Designing a nanobody against a Neisseriales transcriptional repressor

The target was a transcriptional repressor from Neisseriales, possibly just one domain of the full protein. Its site was a helical surface toward the N-terminal end, where leucines lay among acidic and other polar side chains.

Target sequence: MQTLDNLLTYCQNNNIQLTEQQTLLLDIILQSAHPISATELLDALKIHNPKANRMTIHRGLERLTEQSLIHKIQFNNTYSICQHISNHNCQMLVCIKCNNQTEIHSHNLCHSLNRLHQDYQFTVTSPIEITGICNQCNSKQ

Starting nanobody (VHH): EVQLVESGGGVVQPGGSLRLSCVASRIDISKSIMAWYRQTPGNQRDWLATIIGESYTNYADSVKGRFTVSRDNAKNTVYLQMNSLRPEDTALYYCRDYRSSYWGQGTLVTVSS

The predicted pose of the binder on its target:
């Protein structure tokens, strides 16, 4: 389980300077039980900073994503904490029925993607999102 | 030169209270993210609490409900109020500034009957 202390220590060790508001965004995302949208983040942030606006949120989310501290889930435009902030390629499993997200590190998928990078001289800079239906949603009824 | 100086440690009986202080010099704590840690001999430092901005706080489960972090920007000081102290809270307590690599020197808390 990722912690705020681990994320902030990572930032310090890598010379990543987060503003107070970016750090609040990060912790709000971390404390969320589910992936969280920019609108939900703005509402939560306004409790602590009533002057927060959507431009500030989007800049902060872009910065946090660029630094690999959070993942943007393209299926529903939500954000979640990166559980593995090392240089490993991560894959995200997203259920289209319940919106549950699981971060995985499949050795076989990473190996295949490294082959494609070598064959096409292309560098992957973000985790791969895999959409589908989880077993719980599949077995309903 | 930047310094973080912890104080307020001492010997206290179980169930007692202490208030630790961390006075900063040459940095503005109102622009910093500050935290408290503790360390027992032979172990790494354990995170206890973080304060972001004026009042946003986060606590380790082991101290939640017993410890409270706060700050006084006018005195450039961070506090850790420790209540309901237990023998396992005996440790050297440190403050930390996450925006730089500064650590304090520590203040010793001993909880013994």
């Amino acid at each position: 389980m990722q912690t705020l202390d681990n994320l902030l220590t990572y930032c310090q060790n890598n010379n990543i300077q987060l503003t107070e508001q970016q750090t609040l965004l990060l912790d709000i995302i971390l404390q969320s039980a589910h992936p969280i949208s920019a609108t939900e983040l703005l509402d939560a942030l306004k409790i602590h900073n009533p002057k927060a606006n959507r431009m500030t949120i989007h800049r902060g989310l872009e910065r946090l994503t660029e630094q690999s501290l959070i993942h943007k889930i393209q299926f529903n435009n939500t954000y979640s904490i990166c559980q593995h902030i090392s240089n490993h390629n991560c894959q995200m499993l997203v259920c289209i029925k319940c919106n549950n997200q699981t971060e995985i590190h499949s050795h076989n998928l990473c190996h295949s993607l490294n082959r494609l990078h070598q064959d096409y001289q292309f560098t992957v800079t973000s985790p791969i999102e895999i959409t589908g239906i989880c077993n719980q949603c599949n077995s309903k009824q | 030169e930047v310094q973080l100086v912890e104080s307020g440690g001492g010997v206290v009986q179980p169930g007692g209270s202490l208030r630790l202080s961390c006075v900063a010099s040459r940095i503005d704590i109102s622009k910093s993210i500050m935290a408290w840690y503790r360390q027992t001999p032979g172990n790494q430092r354990d995170w206890l609490a973080t304060i972001i901005g004026e009042s946003y706080t986060n606590y380790a489960d082991s101290v939640k409900g017993r410890f409270t972090v706060s700050r006084d920007n006018a005195k450039n000081t961070v506090y850790l109020q420790m209540n309901s102290l237990r023998p396992e809270d005996t440790a050297l307590y440190y403050c930390r500034d996450y925006r730089s690599s500064y650590w304090g020197q520590g203040t010793l808390v001993t909880v013994s009957s």

Residues are numbered sequentially along each chain, not by an antibody scheme. Every structure and binding effect here was computed, and however plausible, none was measured.

In the starting model, the nanobody's CDR2 residues Ile52, Tyr56 and Asn58 faced the target's Thr23, Leu24, Asp27 and His48. From CDR3, Arg96 and Tyr98 met the target's Asp5 and its neighbors. Each trial was made on, and compared with, the best design so far, called the baseline.

Trial 1. Y56K was disfavored by the calculation. The nanobody's Tyr56 had rested against the target's Leu24, Asp27 and His48 and hydrogen-bonded to Asp27. With lysine, the complex could not be modelled reliably. A positive charge near an aspartate can be attractive, but a flexible chain probably made a poor substitute for the broad ring.

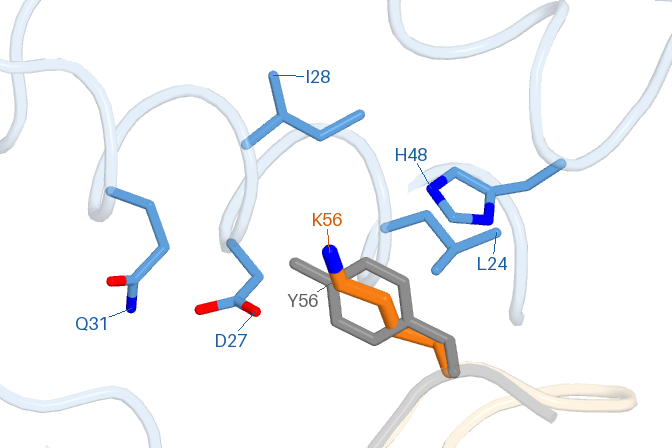
Y56K overlaid on the earlier design's pose near target Leu24, Asp27 and His48, with the old side chain gray, the new one orange and target residues blue. Throughout, dashed lines are the polar contacts of just the one model drawn; only those that persist from model to model count as bonds in the text.

Trial 2. Y56F made the modelled interaction much weaker, and again no trustworthy binding arrangement emerged. Phenylalanine keeps the ring and lacks only the hydroxyl, which suggested that the starting design leaned heavily on the hydrogen bond from its Tyr56 to the target's Asp27.

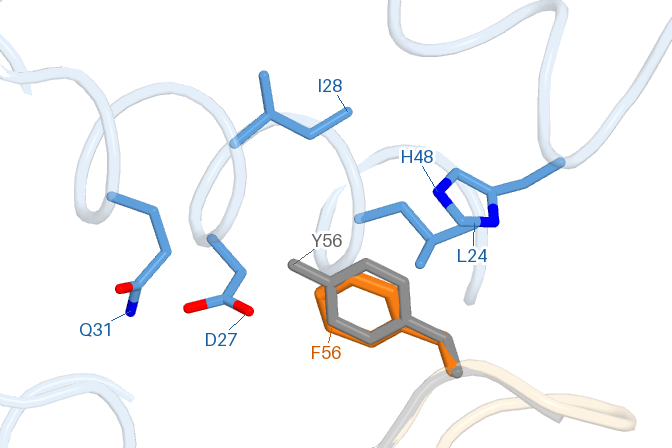
Y56F overlaid on the earlier design's pose, with target Leu24, Asp27, Ile28 and His48.

Trial 3. T50H was favored by the calculation and became the baseline. In CDR2, Thr50 had only grazed the target's Leu4, whereas His50 packed against Leu4 and Asp27 and hydrogen-bonded to Asp27. A ring with polar nitrogens seemed well suited to a spot between a leucine and a carboxylate. The rest of CDR2 also engaged further, with Ile52 reaching Asp27, Tyr56 reaching Ile28 and Asn58 reaching Gln31. In exchange, framework residues Tyr37 and Trp47 stopped packing on the target's Asp5, and Arg96 lost its hydrogen bond to the target's Thr9.

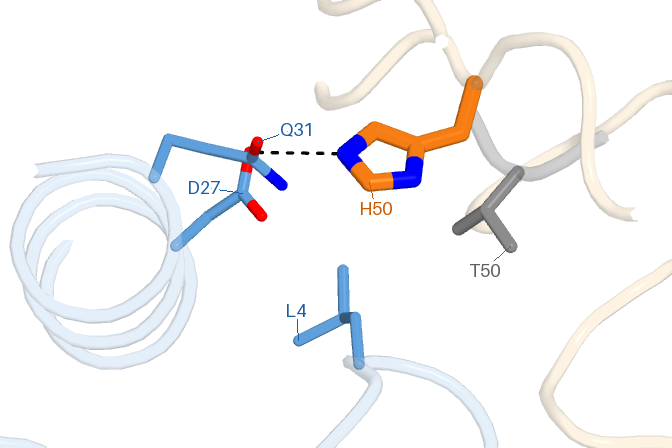
T50H beside target Leu4, Asp27 and Gln31.

Trial 4. Y98I left the modelled interaction about as strong as before, so the baseline kept its tyrosine. Tyr98 in CDR3 had covered the target's Leu4, Asp5 and Leu8, and isoleucine held on to Leu4 and Asp5 only. An aromatic ring was apparently not essential there.

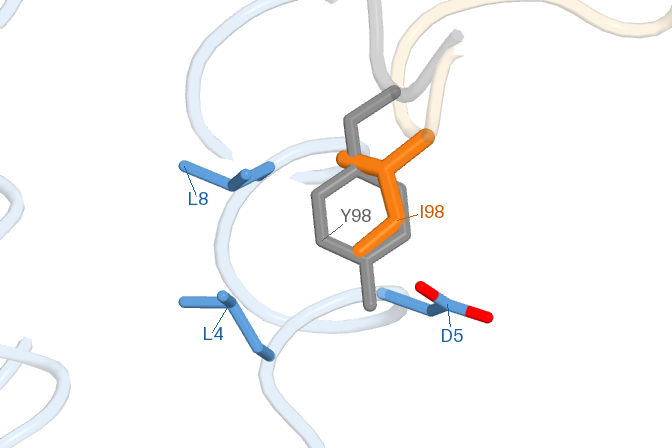
Y98I with target Leu4, Asp5 and Leu8.

Trial 5. With Y98F+R99L, the modelled interaction got weaker. Phe98 packed on the same target residues as the tyrosine, and Leu99 preserved the hydrogen bond from its own backbone to the target's Gln12, so the contacts did not explain the drop. Losing a positive charge near an acidic surface may have hurt, but neither swap was tested alone.

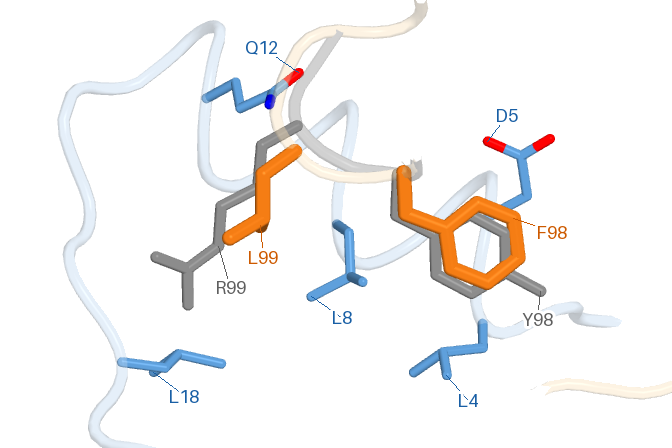
Y98F+R99L near target Leu4, Asp5, Leu8 and Gln12.

Trial 6. The calculation disfavored I33K. Ile33 in CDR1 had been only lightly in touch with the target's Leu8 and Thr23. Lysine packed against both, while the nanobody's Ile52 lost contact with Asp27. The ammonium group found no salt bridge or hydrogen bond on the target, and an unpaired charge beside a leucine plausibly cost more than the packing returned.

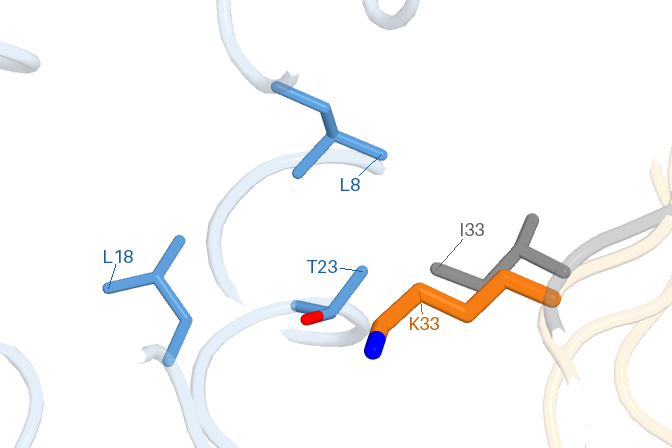
I33K among target Leu8, Leu18 and Thr23.

Trial 7. I52V was strongly disfavored by the calculation. The nanobody's Ile52 had lain across the target's Thr23, Leu24 and Asp27, and the valine variant could not be placed with confidence. Valine is similarly hydrophobic and branched but one carbon shorter, so the position seemed to need isoleucine's full reach.

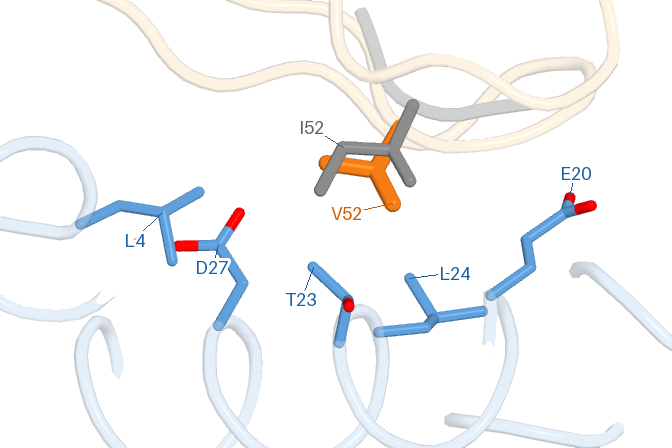
I52V facing target Thr23, Leu24 and Asp27.

Trial 8. After H50M, the modelled interaction was far weaker. The packing of the nanobody's His50 on Leu4 and Asp27, and its hydrogen bond to Asp27, gave way to a model too uncertain to interpret. Methionine offers bulk but no donor for a carboxylate, which suggested that histidine did more than fill space.

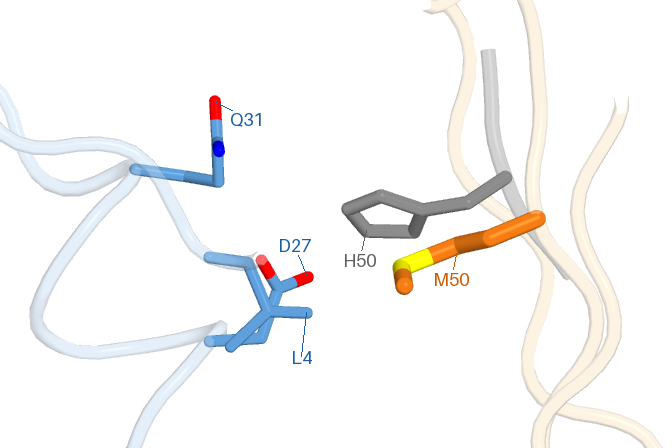
H50M with target Leu4, Asp27 and Gln31.

Trial 9. Y56F+R99H was neither favored nor disfavored by the calculation, and the baseline stood. Phe56 retained the packing on the target's Leu24, Asp27, Ile28 and His48 without the hydrogen bond to Asp27. His99 merely brushed Gln12, to which the backbone of Arg99 had been bonded. The contrast with trial 2 could mean that His50, now also bonded to Asp27, cushioned the loss of the hydroxyl, although R99H might have contributed too.

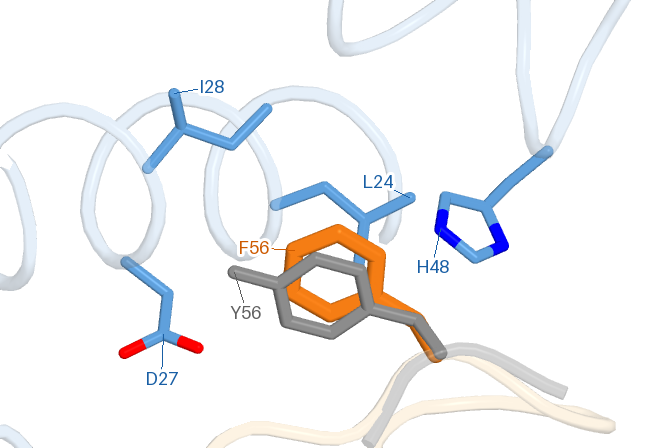
Y56F beside target Leu24, Asp27, Ile28 and His48.

Trial 10. G53Y weakened the modelled interaction. Gly53 in CDR2 had hardly reached the target's Glu20. Tyrosine packed on Glu20, Gln21, Leu24 and Asn49, and hydrogen-bonded to Asn49, to the backbone of Gln21 and, through its own backbone, to Glu20. Elsewhere the nanobody's Tyr37 regained packing on Asp5, Ser55 bonded to His48 and Arg96 bonded to Gln12. However, Ile52 came off Asp27, and Tyr98 came off Leu4 and Asp5. The bulky ring may have shifted the nanobody off its better contacts, or the loop may have needed glycine's flexibility. A busier interface was not automatically a better one.

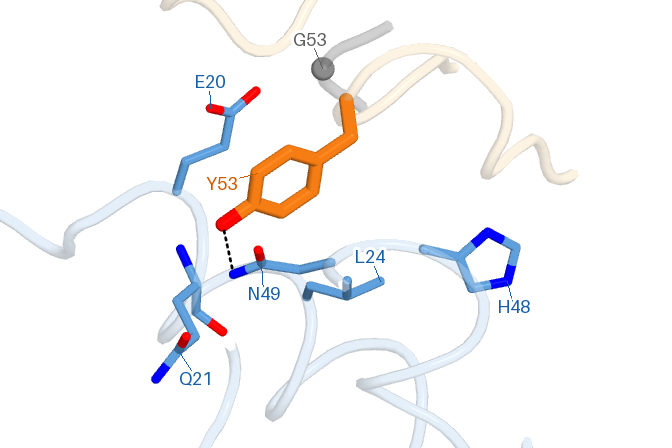
G53Y among target Glu20, Gln21, Leu24 and Asn49.

Trial 11. The modelled interaction got stronger with S55T+S100P, and both swaps entered the baseline. Ser55 in CDR2 had only skimmed the target's His48, whereas Thr55 hydrogen-bonded to it. In CDR3, Ser100 had been marginally in contact with Gln12, and Pro100 made no lasting contact with the target. The nanobody's Ile33 gained packing on Leu8, while Tyr37 lost its hydrogen bond to Asp5 and Tyr98 its packing on Leu4. Threonine's methyl group may have helped orient the hydroxyl, and proline may have stiffened CDR3, but the credit could not be divided.

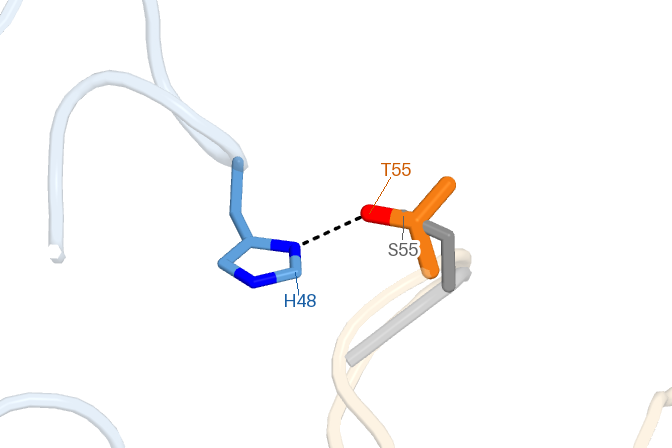
S55T next to target His48.

Trial 12. H50T+Y56F was heavily disfavored by the calculation and yielded no dependable complex. The nanobody's His50 and Tyr56 had both hydrogen-bonded to the target's Asp27, and this pair of swaps removed both donors, along with the ring that packed on Leu4. The result echoed trial 2, which also combined Thr50 with Phe56, and fitted the idea that Asp27 needed a well-placed partner from these positions.

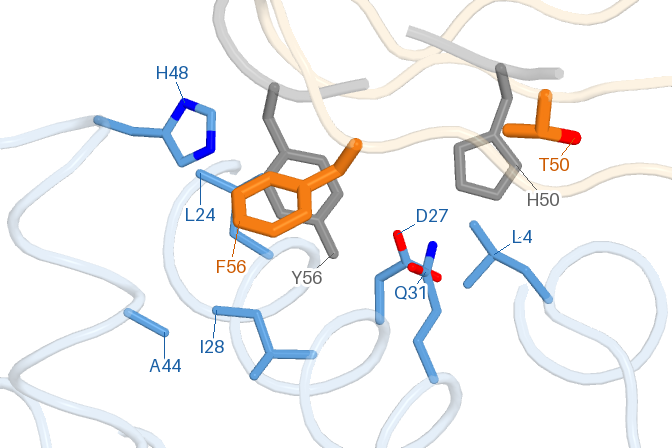
H50T+Y56F around target Leu4, Leu24, Asp27 and His48.

Trial 13. E54D made no appreciable difference to the modelled interaction and was not kept. Neither glutamate nor aspartate at this CDR2 position touched the target consistently, so shortening the side chain while keeping its charge presumably had little to disturb.

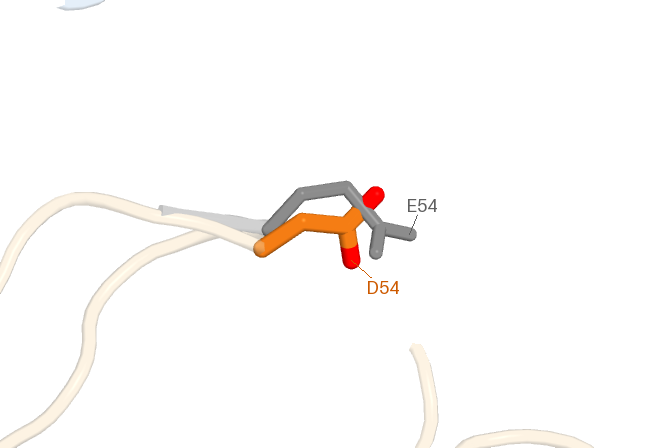
E54D, with no target residue near enough to be drawn.

Trial 14. The calculation favored N58A, which joined the baseline. The nanobody's Asn58 had hydrogen-bonded to the target's Asp27 and packed on Gln31, and alanine kept only the Gln31 contact. Tyr98 recovered Leu4 but left Asp5, and Ile33 came away from Leu8. These contacts did not clearly account for the gain. With His50 and Tyr56 already serving Asp27, the asparagine may have crowded them, or cost more to strip of water than its bond repaid.

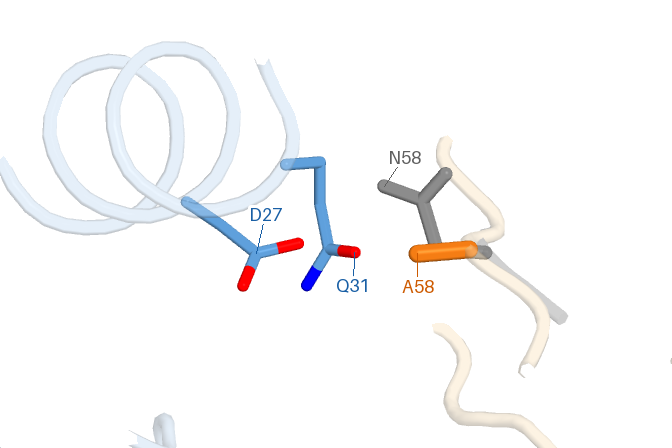
N58A near target Asp27 and Gln31.

Trial 15. Y56F, this time alone on a baseline carrying His50, gave a weaker modelled interaction. Phe56 still packed on the target's Leu24, Asp27, Ile28 and His48, and only its hydrogen bond to Asp27 was missing. This was the clearest sign that the hydroxyl itself helped. Its removal had ranged from tolerated, alongside R99H, to severe, alongside Thr50, so its value appeared to depend on the rest of the nanobody.

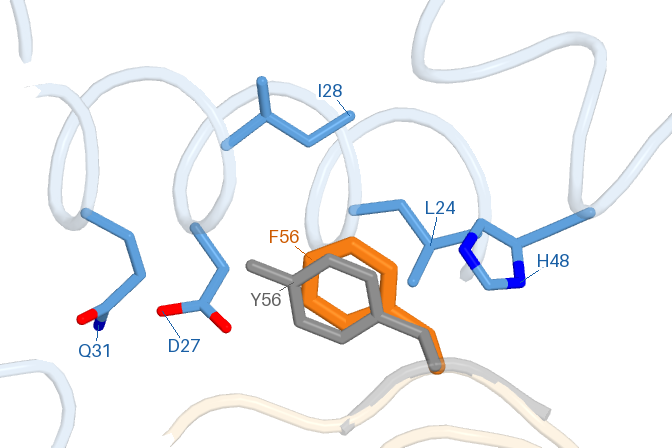
Y56F with target Leu24, Asp27, Ile28, Gln31 and His48.

The best design overall was the baseline from trial 14, carrying T50H+S55T+N58A+S100P. The calculation favored it by a wide margin over the start, and its interface was modelled with confidence.

Final nanobody: EVQLVESGGGVVQPGGSLRLSCVASRIDISKSIMAWYRQTPGNQRDWLAHIIGETYTAYADSVKGRFTVSRDNAKNTVYLQMNSLRPEDTALYYCRDYRPSYWGQGTLVTVSS

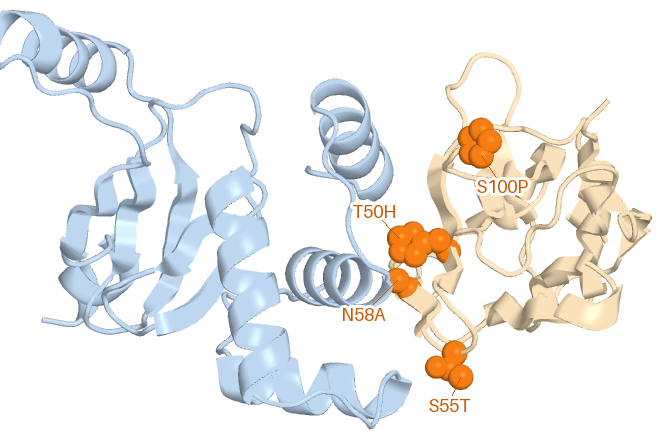
The whole final complex, with the target pale blue, the nanobody pale orange and the side chains that differ from the start shown as orange spheres.

Above all, the predictions favored a CDR2 built around the target's Asp27. That meant ring-shaped hydrogen-bond donors at nanobody positions 50 and 56, with histidine also packing on Leu4 and tyrosine covering Leu24, Ile28 and His48. Beside them, position 52 needed the full length of isoleucine against Thr23 and Leu24. A small alanine suited position 58, next to Gln31. Threonine at 55, bonded to His48, was favored together with proline at 100.

CDR3 held the other side of the site. In the final model, its Arg96 and Arg99 formed salt bridges with the target's Asp5, and Arg99 also bonded to Thr9 and Gln12, although Arg96 was never swapped and Arg99 never alone. Position 98, over Leu4 and Leu8, accepted either tyrosine or isoleucine, and position 54 took either acidic residue.

The changes to avoid, according to the calculation, were removing the donors to Asp27 at 50 and 56, shortening Ile52, putting lysine at 33 or 56, and replacing Gly53 with a bulky tyrosine, even though it added contacts.